# Fitting a helical minibinder to elongation factor P

An exposed protein surface that mixes aromatic rings with carboxylates poses a double problem: a binder must cover the nonpolar groups without stripping water from polar groups it cannot pair with. This site on elongation factor P from *Acinetobacter baylyi* presented such a mixture across its strands and loops. Every structure and binding outcome described here was computed rather than measured.

Target sequence: MPVMASYSTNEFKQGLKVMLDGNPCSIMENEYVKPGKGQAFNRVKLRNLKTGKVLEKTFKSGDSLEAADIVEVEMDYLYNDGELWNFMDPVTFEQIAADKVAMGDAAKWLKDDSNEKCSIMLFNGVPLNVSAPNFVVLKIVETDPGVRGDTSGGGGKPAKLETGAVVRVPLFVQQEDSVRVDTRTGEYLERA

Starting binder: MSEEEKEEAKEEMRAALLNFYKEGSKVIKKYVGSRKARPKLREAIRVGMQAIMKIFEEELEKQ

A model of the two together, with the target as the first chain:
């Protein structure tokens, strides 16, 4: 089938995925400007999906950009084989692998063989970004003994989780406790 | 079978197969030391799951 999907400036809206200078971008804002003299133009803010950086570019009204092949899917995390993180579609059982760059901070929250559900952004079918579940429950494998009942607020203490991630926990939390963590902030929420 | 009943059956089979993969993967990790053999075993399970699901779906369509 021919590749023909493109969008003109009047179709630009928040969330639209387009190609700009070889990079997939998401449109954030689109301002149409019709000056009293001169050609109408659109002032557009975009987020480069590879870098996360926001940029602003002006287009003549009627200019077009190609659609970016961006698909977001939910998949089950399986395991890391030493280099790649492997995921499975829970409906089709197809497997894909994400590299360290695509995994980013998500890698430290995922326990092998846990079937944690992750959101994966695919660009041309290849993982571009992986998001861990918002909350995970993980076991502490190493932390200092704390003084029982100490609530003095020294910022707690570091605790190493079974996945290798380090989070700060209250002093009363002990080795072998399971804790719930908000993966978006890296913060301890509660013992689980 | 109604279409709703067929979808429920498919979902139940998928859940069973996903659990089988999870448990099999744990056994593989526990007893198989070879980094080359582990992915081969996991792949064999995955391919088998797809084959089972295909046959299951075909039989449901005869209902």
């Amino acid at each position: 089938m021919p590749v023909m999907a493109s969008y003109s400036t009047n179709e630009f809206k928040q969330g639209l995925k387009v190609m700009l200078d070889g990079n997939p971008c998401s449109i954030m804002e689109n301002e149409y400007v019709k000056p009293g003299k001169g050609q109408a133009f659109n002032r557009v803010k975009l987020r480069n999906l590879k870098t996360g950086k926001v940029l602003e570019k002006t287009f003549k009204s009627g200019d077009s950009l190609e659609a970016a092949d961006i698909v977001e899917v939910e998949m089950d995390y399986l395991y890391n084989d030493g280099e790649l993180w492997n995921f499975m579609d829970p409906v089709t059982f197809e497997q894909i692998a994400a590299d360290k760059v695509a995994m980013g901070d998500a890698a430290k929250w995922l326990k092998d063989d846990s079937n944690e559900k992750c959101s994966i952004m695919l660009f041309n079918g290849v993982p571009l970004n992986v998001s861990a579940p918002n909350f995970v429950v993980l076991k502490i494998v190493e932390t200092d003994p704390g003084v029982r009942g100490d609530t003095s607020g020294g910022g707690g203490k570091p605790a190493k989780l079974e996945t290798g991630a380090v989070v700060r926990v209250p002093l009363f939390v002990q080795q072998e406790d399971s804790v719930r963590v908000d993966t978006r902030t890296g913060e301890y929420l509660e013992r689980a | 079978m109604s279409e709703e009943e067929k979808e429920e059956a498919k979902e139940e089979m998928r859940a069973a197969l996903l659990n089988f993969y999870k448990e099999g993967s744990k056994v593989i990790k526990k007893y198989v030391g070879s980094r080359k053999a582990r992915p081969k075993l996991r792949e064999a399970i995955r391919v088998g799951m797809q084959a089972i699901m295909k046959i299951f779906e075909e039989e449901l369509e005869k209902q």

The binder initially gathered side chains from two helices around target Phe93. Each variant was compared with the parent sequence, meaning the best design up to that point.

## p.Leu17His + p.Tyr21Ile + p.Arg42Asp + p.Met53Leu

This variant was predicted to bind far worse and could not be placed reliably. In the parent sequence, Leu17 and Met53 had touched target Phe93, Tyr21 had covered target Leu78 and Met88, and Arg42 had met target Tyr79. Polarity beside the phenyl ring or added negative charge near an acidic surface may have hurt, but no swap was isolated.

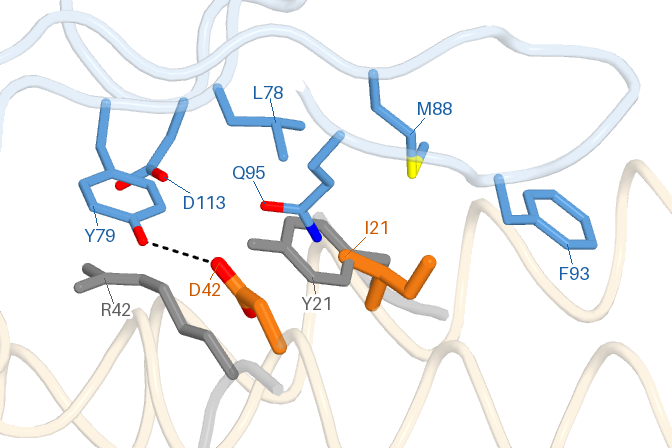
Binder swaps p.Tyr21Ile + p.Arg42Asp near target Leu78, Tyr79 and Met88, with old side chains gray, new ones orange and target residues blue. Each close-up shows one of several predicted models, with close polar atoms joined by dashes; the text goes by what most predictions agree on, which may be fewer bonds.

## p.Lys22Asn + p.Arg42Trp

The predicted effect was strongly negative. On binder helix 1, Asn22 gave up the lysine's contact with target Asn115. On helix 2, Trp42 lay against target Asp113 instead of Tyr79, and binder Ser25 lost its hydrogen bond to that aspartate. A bulky indole was plausibly a poor neighbor for the carboxylate.

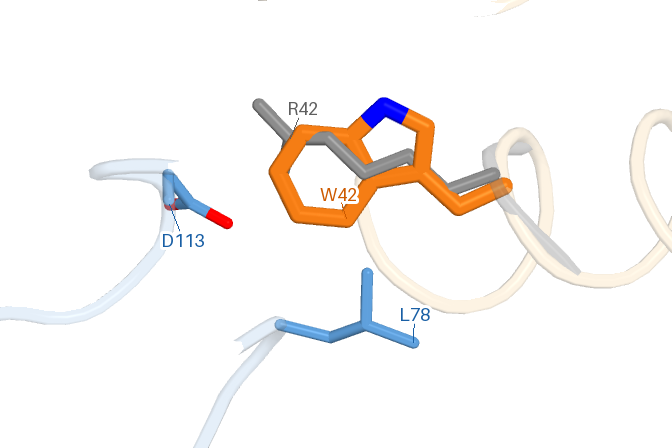
Binder swap p.Arg42Trp with target Leu78 and Asp113, the old binder superimposed on the new pose.

## p.Leu17Ala + p.Met49Leu

These swaps were computed to be highly unfavorable. Both binder positions, one on each helix, still touched target Phe93, but binder Arg14 left that ring, Ser25 lost its hydrogen bond, and Arg46 lost its salt bridge to target Glu94. Shorter side chains may have reshaped the cradle around the ring, suggesting that nonpolar character alone was insufficient.

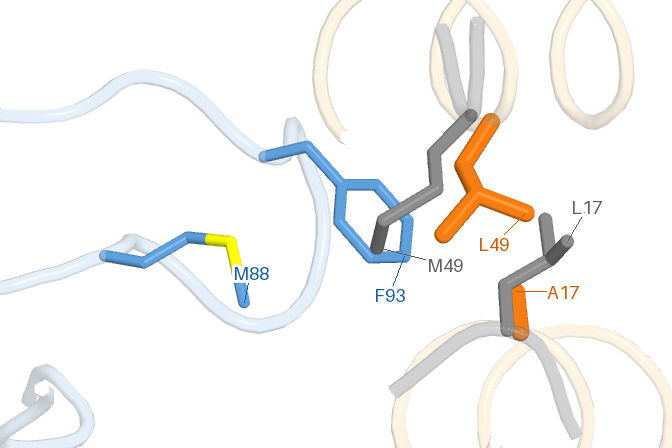
Binder swaps p.Leu17Ala + p.Met49Leu beside target Met88 and Phe93.

## p.Arg14Glu + p.Arg46Trp

Much worse binding was predicted, with no dependable pose. Binder Arg14 had rested on target Val91 and Phe93, while Arg46 had spanned target Met88, Phe93 and Gln95 and hydrogen-bonded to the Phe93 backbone. Arginine combines a flexible hydrocarbon stem with a donor-rich tip, which probably neither replacement could mimic.

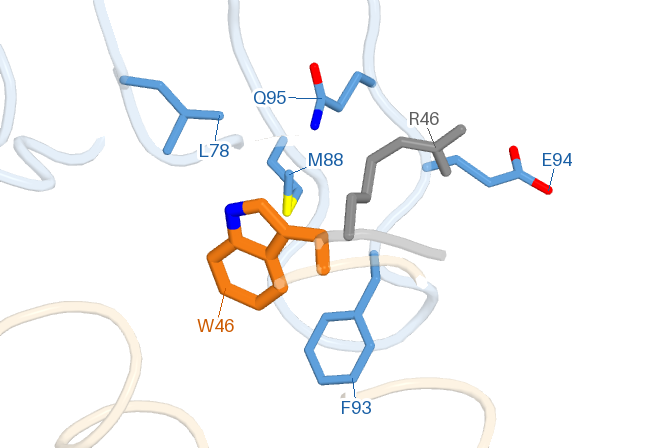
Binder swap p.Arg46Trp among target Met88, Phe93, Glu94 and Gln95.

## p.Tyr21Gln + p.Arg38Gln

The predicted effect was positive, and this variant became the parent sequence. On binder helix 1, Gln21 relinquished target Leu78 but kept Met88 and added a hydrogen bond to target Asn115, a natural pairing of amides. Binder position 38 made no persistent contact before or after.

Elsewhere, binder Arg42 gained a salt bridge to target Asp113, which Ser25 now touched without hydrogen bonding, and binder Arg46 lost its bridge to target Glu94. The new polar pairings may explain the gain, although neither swap was tested alone.

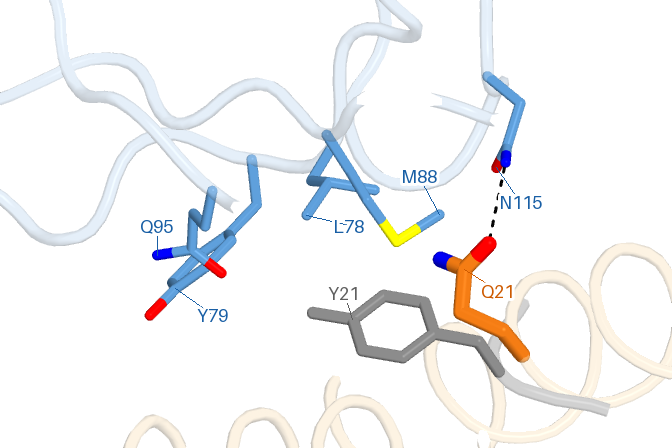
Binder swap p.Tyr21Gln with target Leu78, Met88 and Asn115.

## p.Ser25Glu + p.Arg35Leu

This pair was predicted to bind much worse. Glu25 placed a negative charge near target Asp113, where serine had fitted, and Leu35 met the same aspartate, whereas arginine had grazed target Asp81 and Gly82. Binder Gln21 also lost its hydrogen bond. Repulsion between the carboxylates was a likely contributor.

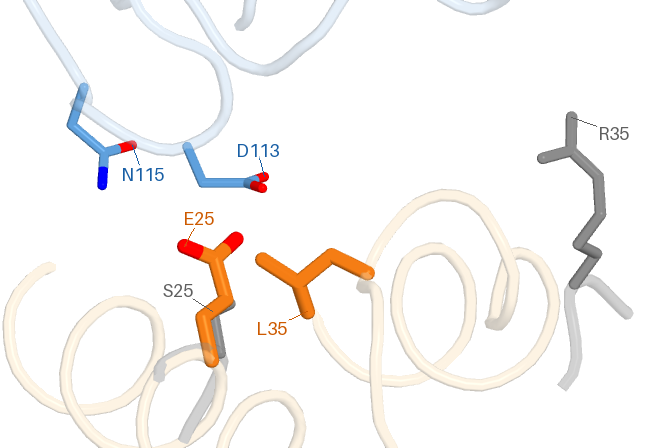
Binder swaps p.Ser25Glu + p.Arg35Leu near target Asp113 and Asn115, the old binder overlaid on the new pose.

## p.Arg14Trp + p.Leu17Arg

The computed outcome was very unfavorable, and no trustworthy pose emerged. Both original helix 1 residues had bordered target Phe93. Arginine at binder position 17 may have forced charge into a nonpolar contact, while tryptophan at 14 may have crowded it.

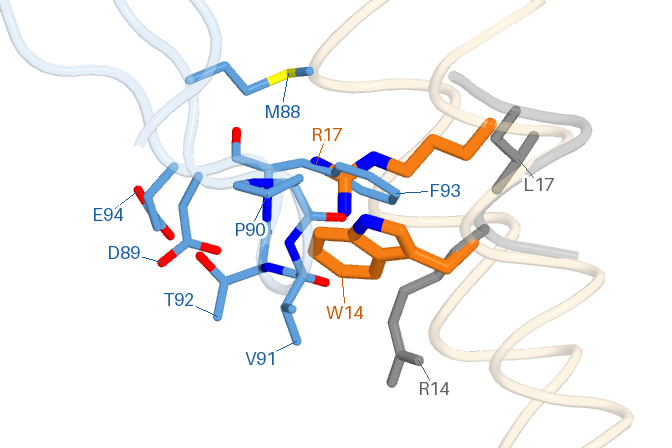
Binder swaps p.Arg14Trp + p.Leu17Arg near target Val91 and Phe93, the variant overlaid on the earlier pose.

## p.Glu11Lys + p.Arg35Pro

This variant was predicted to bind better, and both swaps were carried forward. Binder position 11, on helix 1, had no lasting contact in either form, and Pro35, on helix 2, lost the arginine's marginal approach to target Asp81 and Gly82. The contacts did not explain the gain. A more positive net charge or a stiffer local backbone might have contributed.

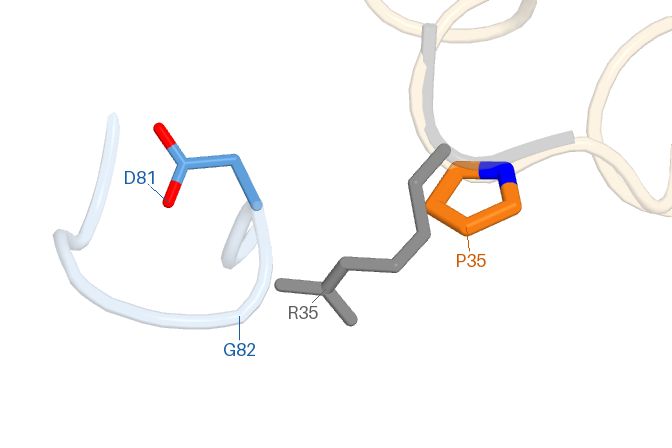
Binder swap p.Arg35Pro with target Asp81 and Gly82.

## p.Arg14Ile + p.Lys22Ala + p.Arg42Trp + p.Arg46Met

Together these swaps had a large negative predicted effect, leaving the binder's placement uncertain. All removed positive charge facing an acidic site. They also removed the groups through which binder Arg42 had paired with target Asp113 and binder Arg46 with the target backbone, so both general attraction and specific bonding probably suffered.

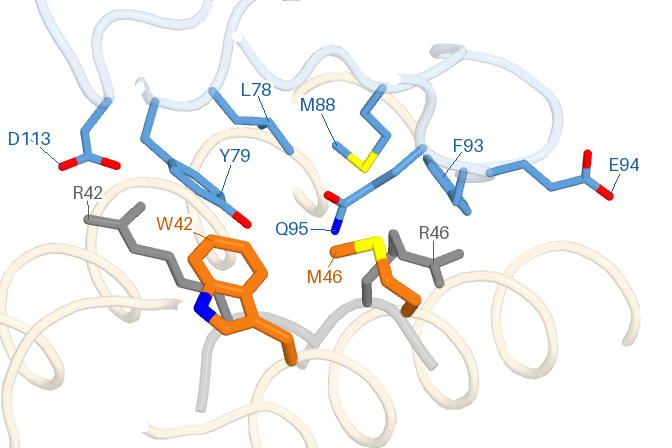
Binder swaps p.Arg42Trp + p.Arg46Met near target Tyr79, Phe93 and Asp113.

## p.Lys22Asn + p.Arg42Glu + p.Arg46Ala + p.Gln50Leu

Predicted binding was far worse, without a credible pose. Binder Gln50 had hydrogen-bonded to target Glu94 and the Thr92 backbone, which a leucine side chain cannot do. Glu42 reversed the charge that had complemented target Asp113, while Asn22 and Ala46 shortened other contacting side chains. Any of these could have contributed.

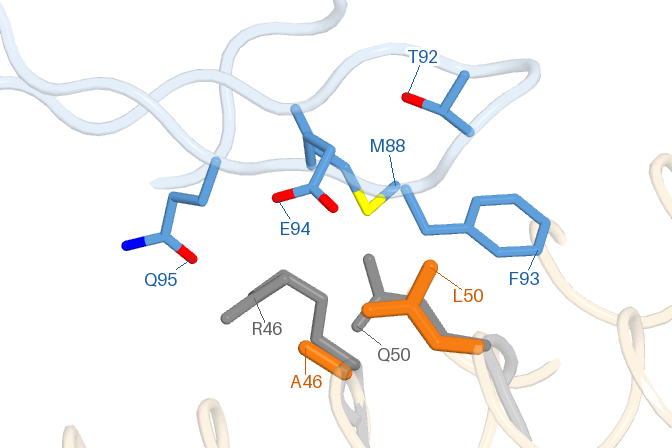
Binder swaps p.Arg46Ala + p.Gln50Leu near target Thr92, Phe93 and Glu94, the variant superimposed on the earlier pose.

## p.Leu17Ile + p.Arg42His

This combination was computed to be strongly unfavorable. Ile17 still met target Phe93 and His42 still met target Tyr79, but the salt bridge to target Asp113 disappeared, consistent with histidine being shorter and mostly neutral. Binder Arg14 left target Phe93, and Arg46 lost its backbone hydrogen bond and its contact with target Met88. A restored bridge from Arg46 to target Glu94 evidently did not compensate.

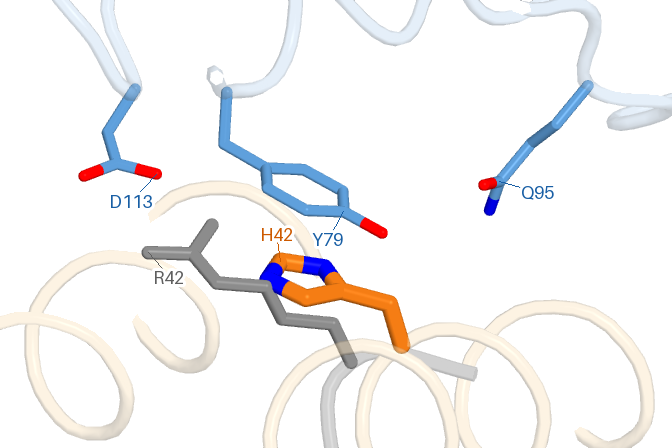
Binder swap p.Arg42His with target Tyr79, Gln95 and Asp113.

## p.Gln21Tyr + p.Pro39Lys

The predicted effect was negative. Restoring binder Tyr21 recovered contact with target Leu78 but sacrificed the hydrogen bond to target Asn115, and binder Arg42 lost its salt bridge. Binder Ser25 and Arg46 regained their original polar pairings. Since position 39 only brushed target Tyr79 in either form, this reversal supported the inference that glutamine suited position 21 better than tyrosine.

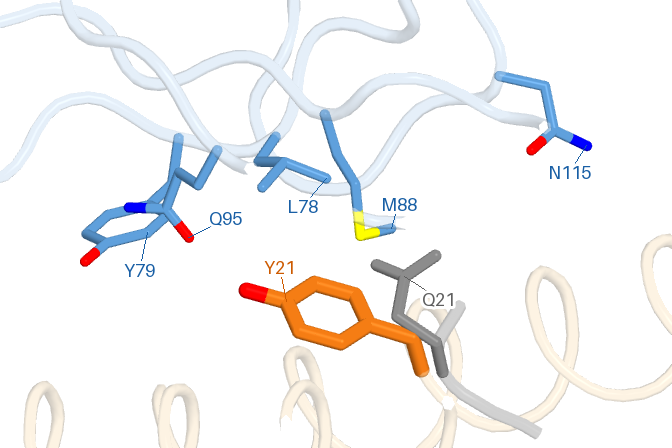
Binder swap p.Gln21Tyr beside target Leu78, Met88 and Asn115.

## p.Leu18Ile + p.Lys22Pro + p.Arg42Phe + p.Glu43Asp

The variant was predicted to bind far worse. Ile18 retained target Pro90 and Phe93 and added a backbone hydrogen bond to target Asn115, while Asp43 lost a faint contact with target Gln95. Phe42 kept target Tyr79 but could form no salt bridge. Binder Pro22, Lys26 and Lys29 reached target Asp113, yet Gln21 lost target Met88 and Asn115. Proline may have distorted helix 1, creating new contacts at the expense of more useful ones.

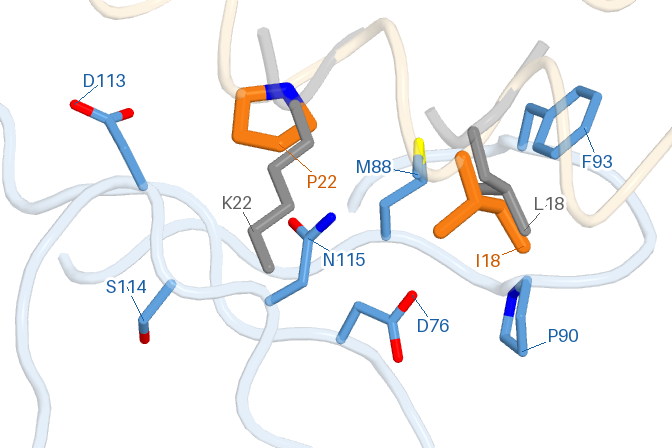
Binder swaps p.Leu18Ile + p.Lys22Pro near target Pro90, Phe93, Asp113 and Asn115.

## p.Leu17Ala + p.Leu18Lys

A sharply negative effect was predicted, and the pose was unresolved. Both binder leucines had lain against target Phe93, with Leu18 also covering target Pro90. Shrinking one and charging the other probably weakened this hydrophobic patch.

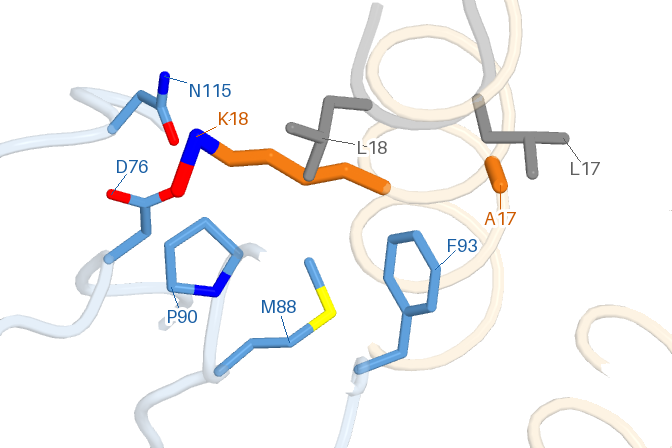
Binder swaps p.Leu17Ala + p.Leu18Lys beside target Pro90 and Phe93.

## p.Lys22Gln + p.Ser25Gly + p.Lys36Ala + p.Lys40Arg

These swaps were computed to be favorable and were retained. Binder Lys22 had touched target Ser114 and Asn115; Gln22 kept the latter and hydrogen-bonded to the backbone of target Asp113. Gly25 only skimmed that aspartate, and positions 36 and 40 on helix 2 made no stable contact before or after. The new hydrogen bond, perhaps helped by the room glycine left, offered a plausible but untested explanation.

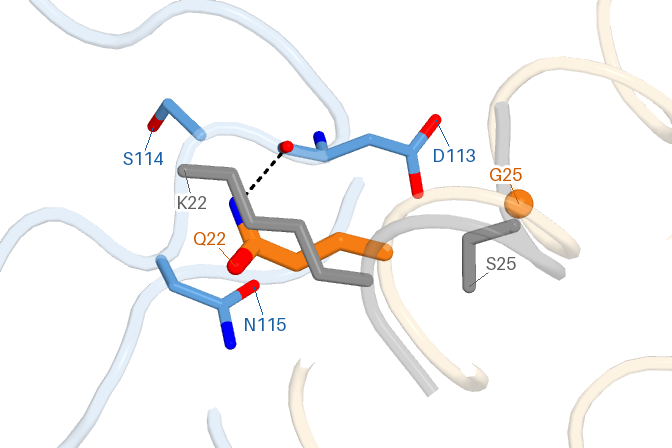
Binder swaps p.Lys22Gln + p.Ser25Gly with target Asp113, Ser114 and Asn115.

## The resulting design

The best design combined p.Glu11Lys + p.Tyr21Gln + p.Lys22Gln + p.Ser25Gly + p.Arg35Pro + p.Lys36Ala + p.Arg38Gln + p.Lys40Arg. It was predicted to bind far better than the start. In its confidently modelled interface, binder Lys29 formed a salt bridge with target Asp112, Pro35 rested on target Asp81 and Gly82, and Gln38 reached target Tyr79.

Final binder: MSEEEKEEAKKEMRAALLNFQQEGGKVIKKYVGSPAAQPRLREAIRVGMQAIMKIFEEELEKQ

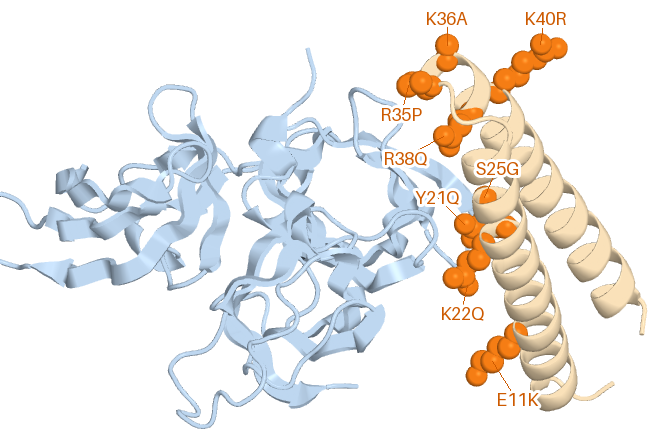
The whole final complex, with the target pale blue, the binder pale orange and side chains differing from the start as orange spheres.

## What this target wanted from a binder

The predictions favored enclosing target Phe93 with nonpolar binder residues Leu17, Leu18, Met49 and Met53, flanked by Arg14 and by Arg46 and Gln50, whose polar tips reached the target backbone. Near the target segment from Asp112 to Asn115, they favored glutamines at binder positions 21 and 22, a small uncharged residue at 25, and arginine at 42 to span target Tyr79 and Asp113.

They disfavored variants that shrank or charged the leucines, replaced the arginines at 14, 42 or 46, brought a carboxylate near target Asp113, or put proline within helix 1. Because the swaps always came in groups, these preferences were better supported as a pattern than as rules for single residues.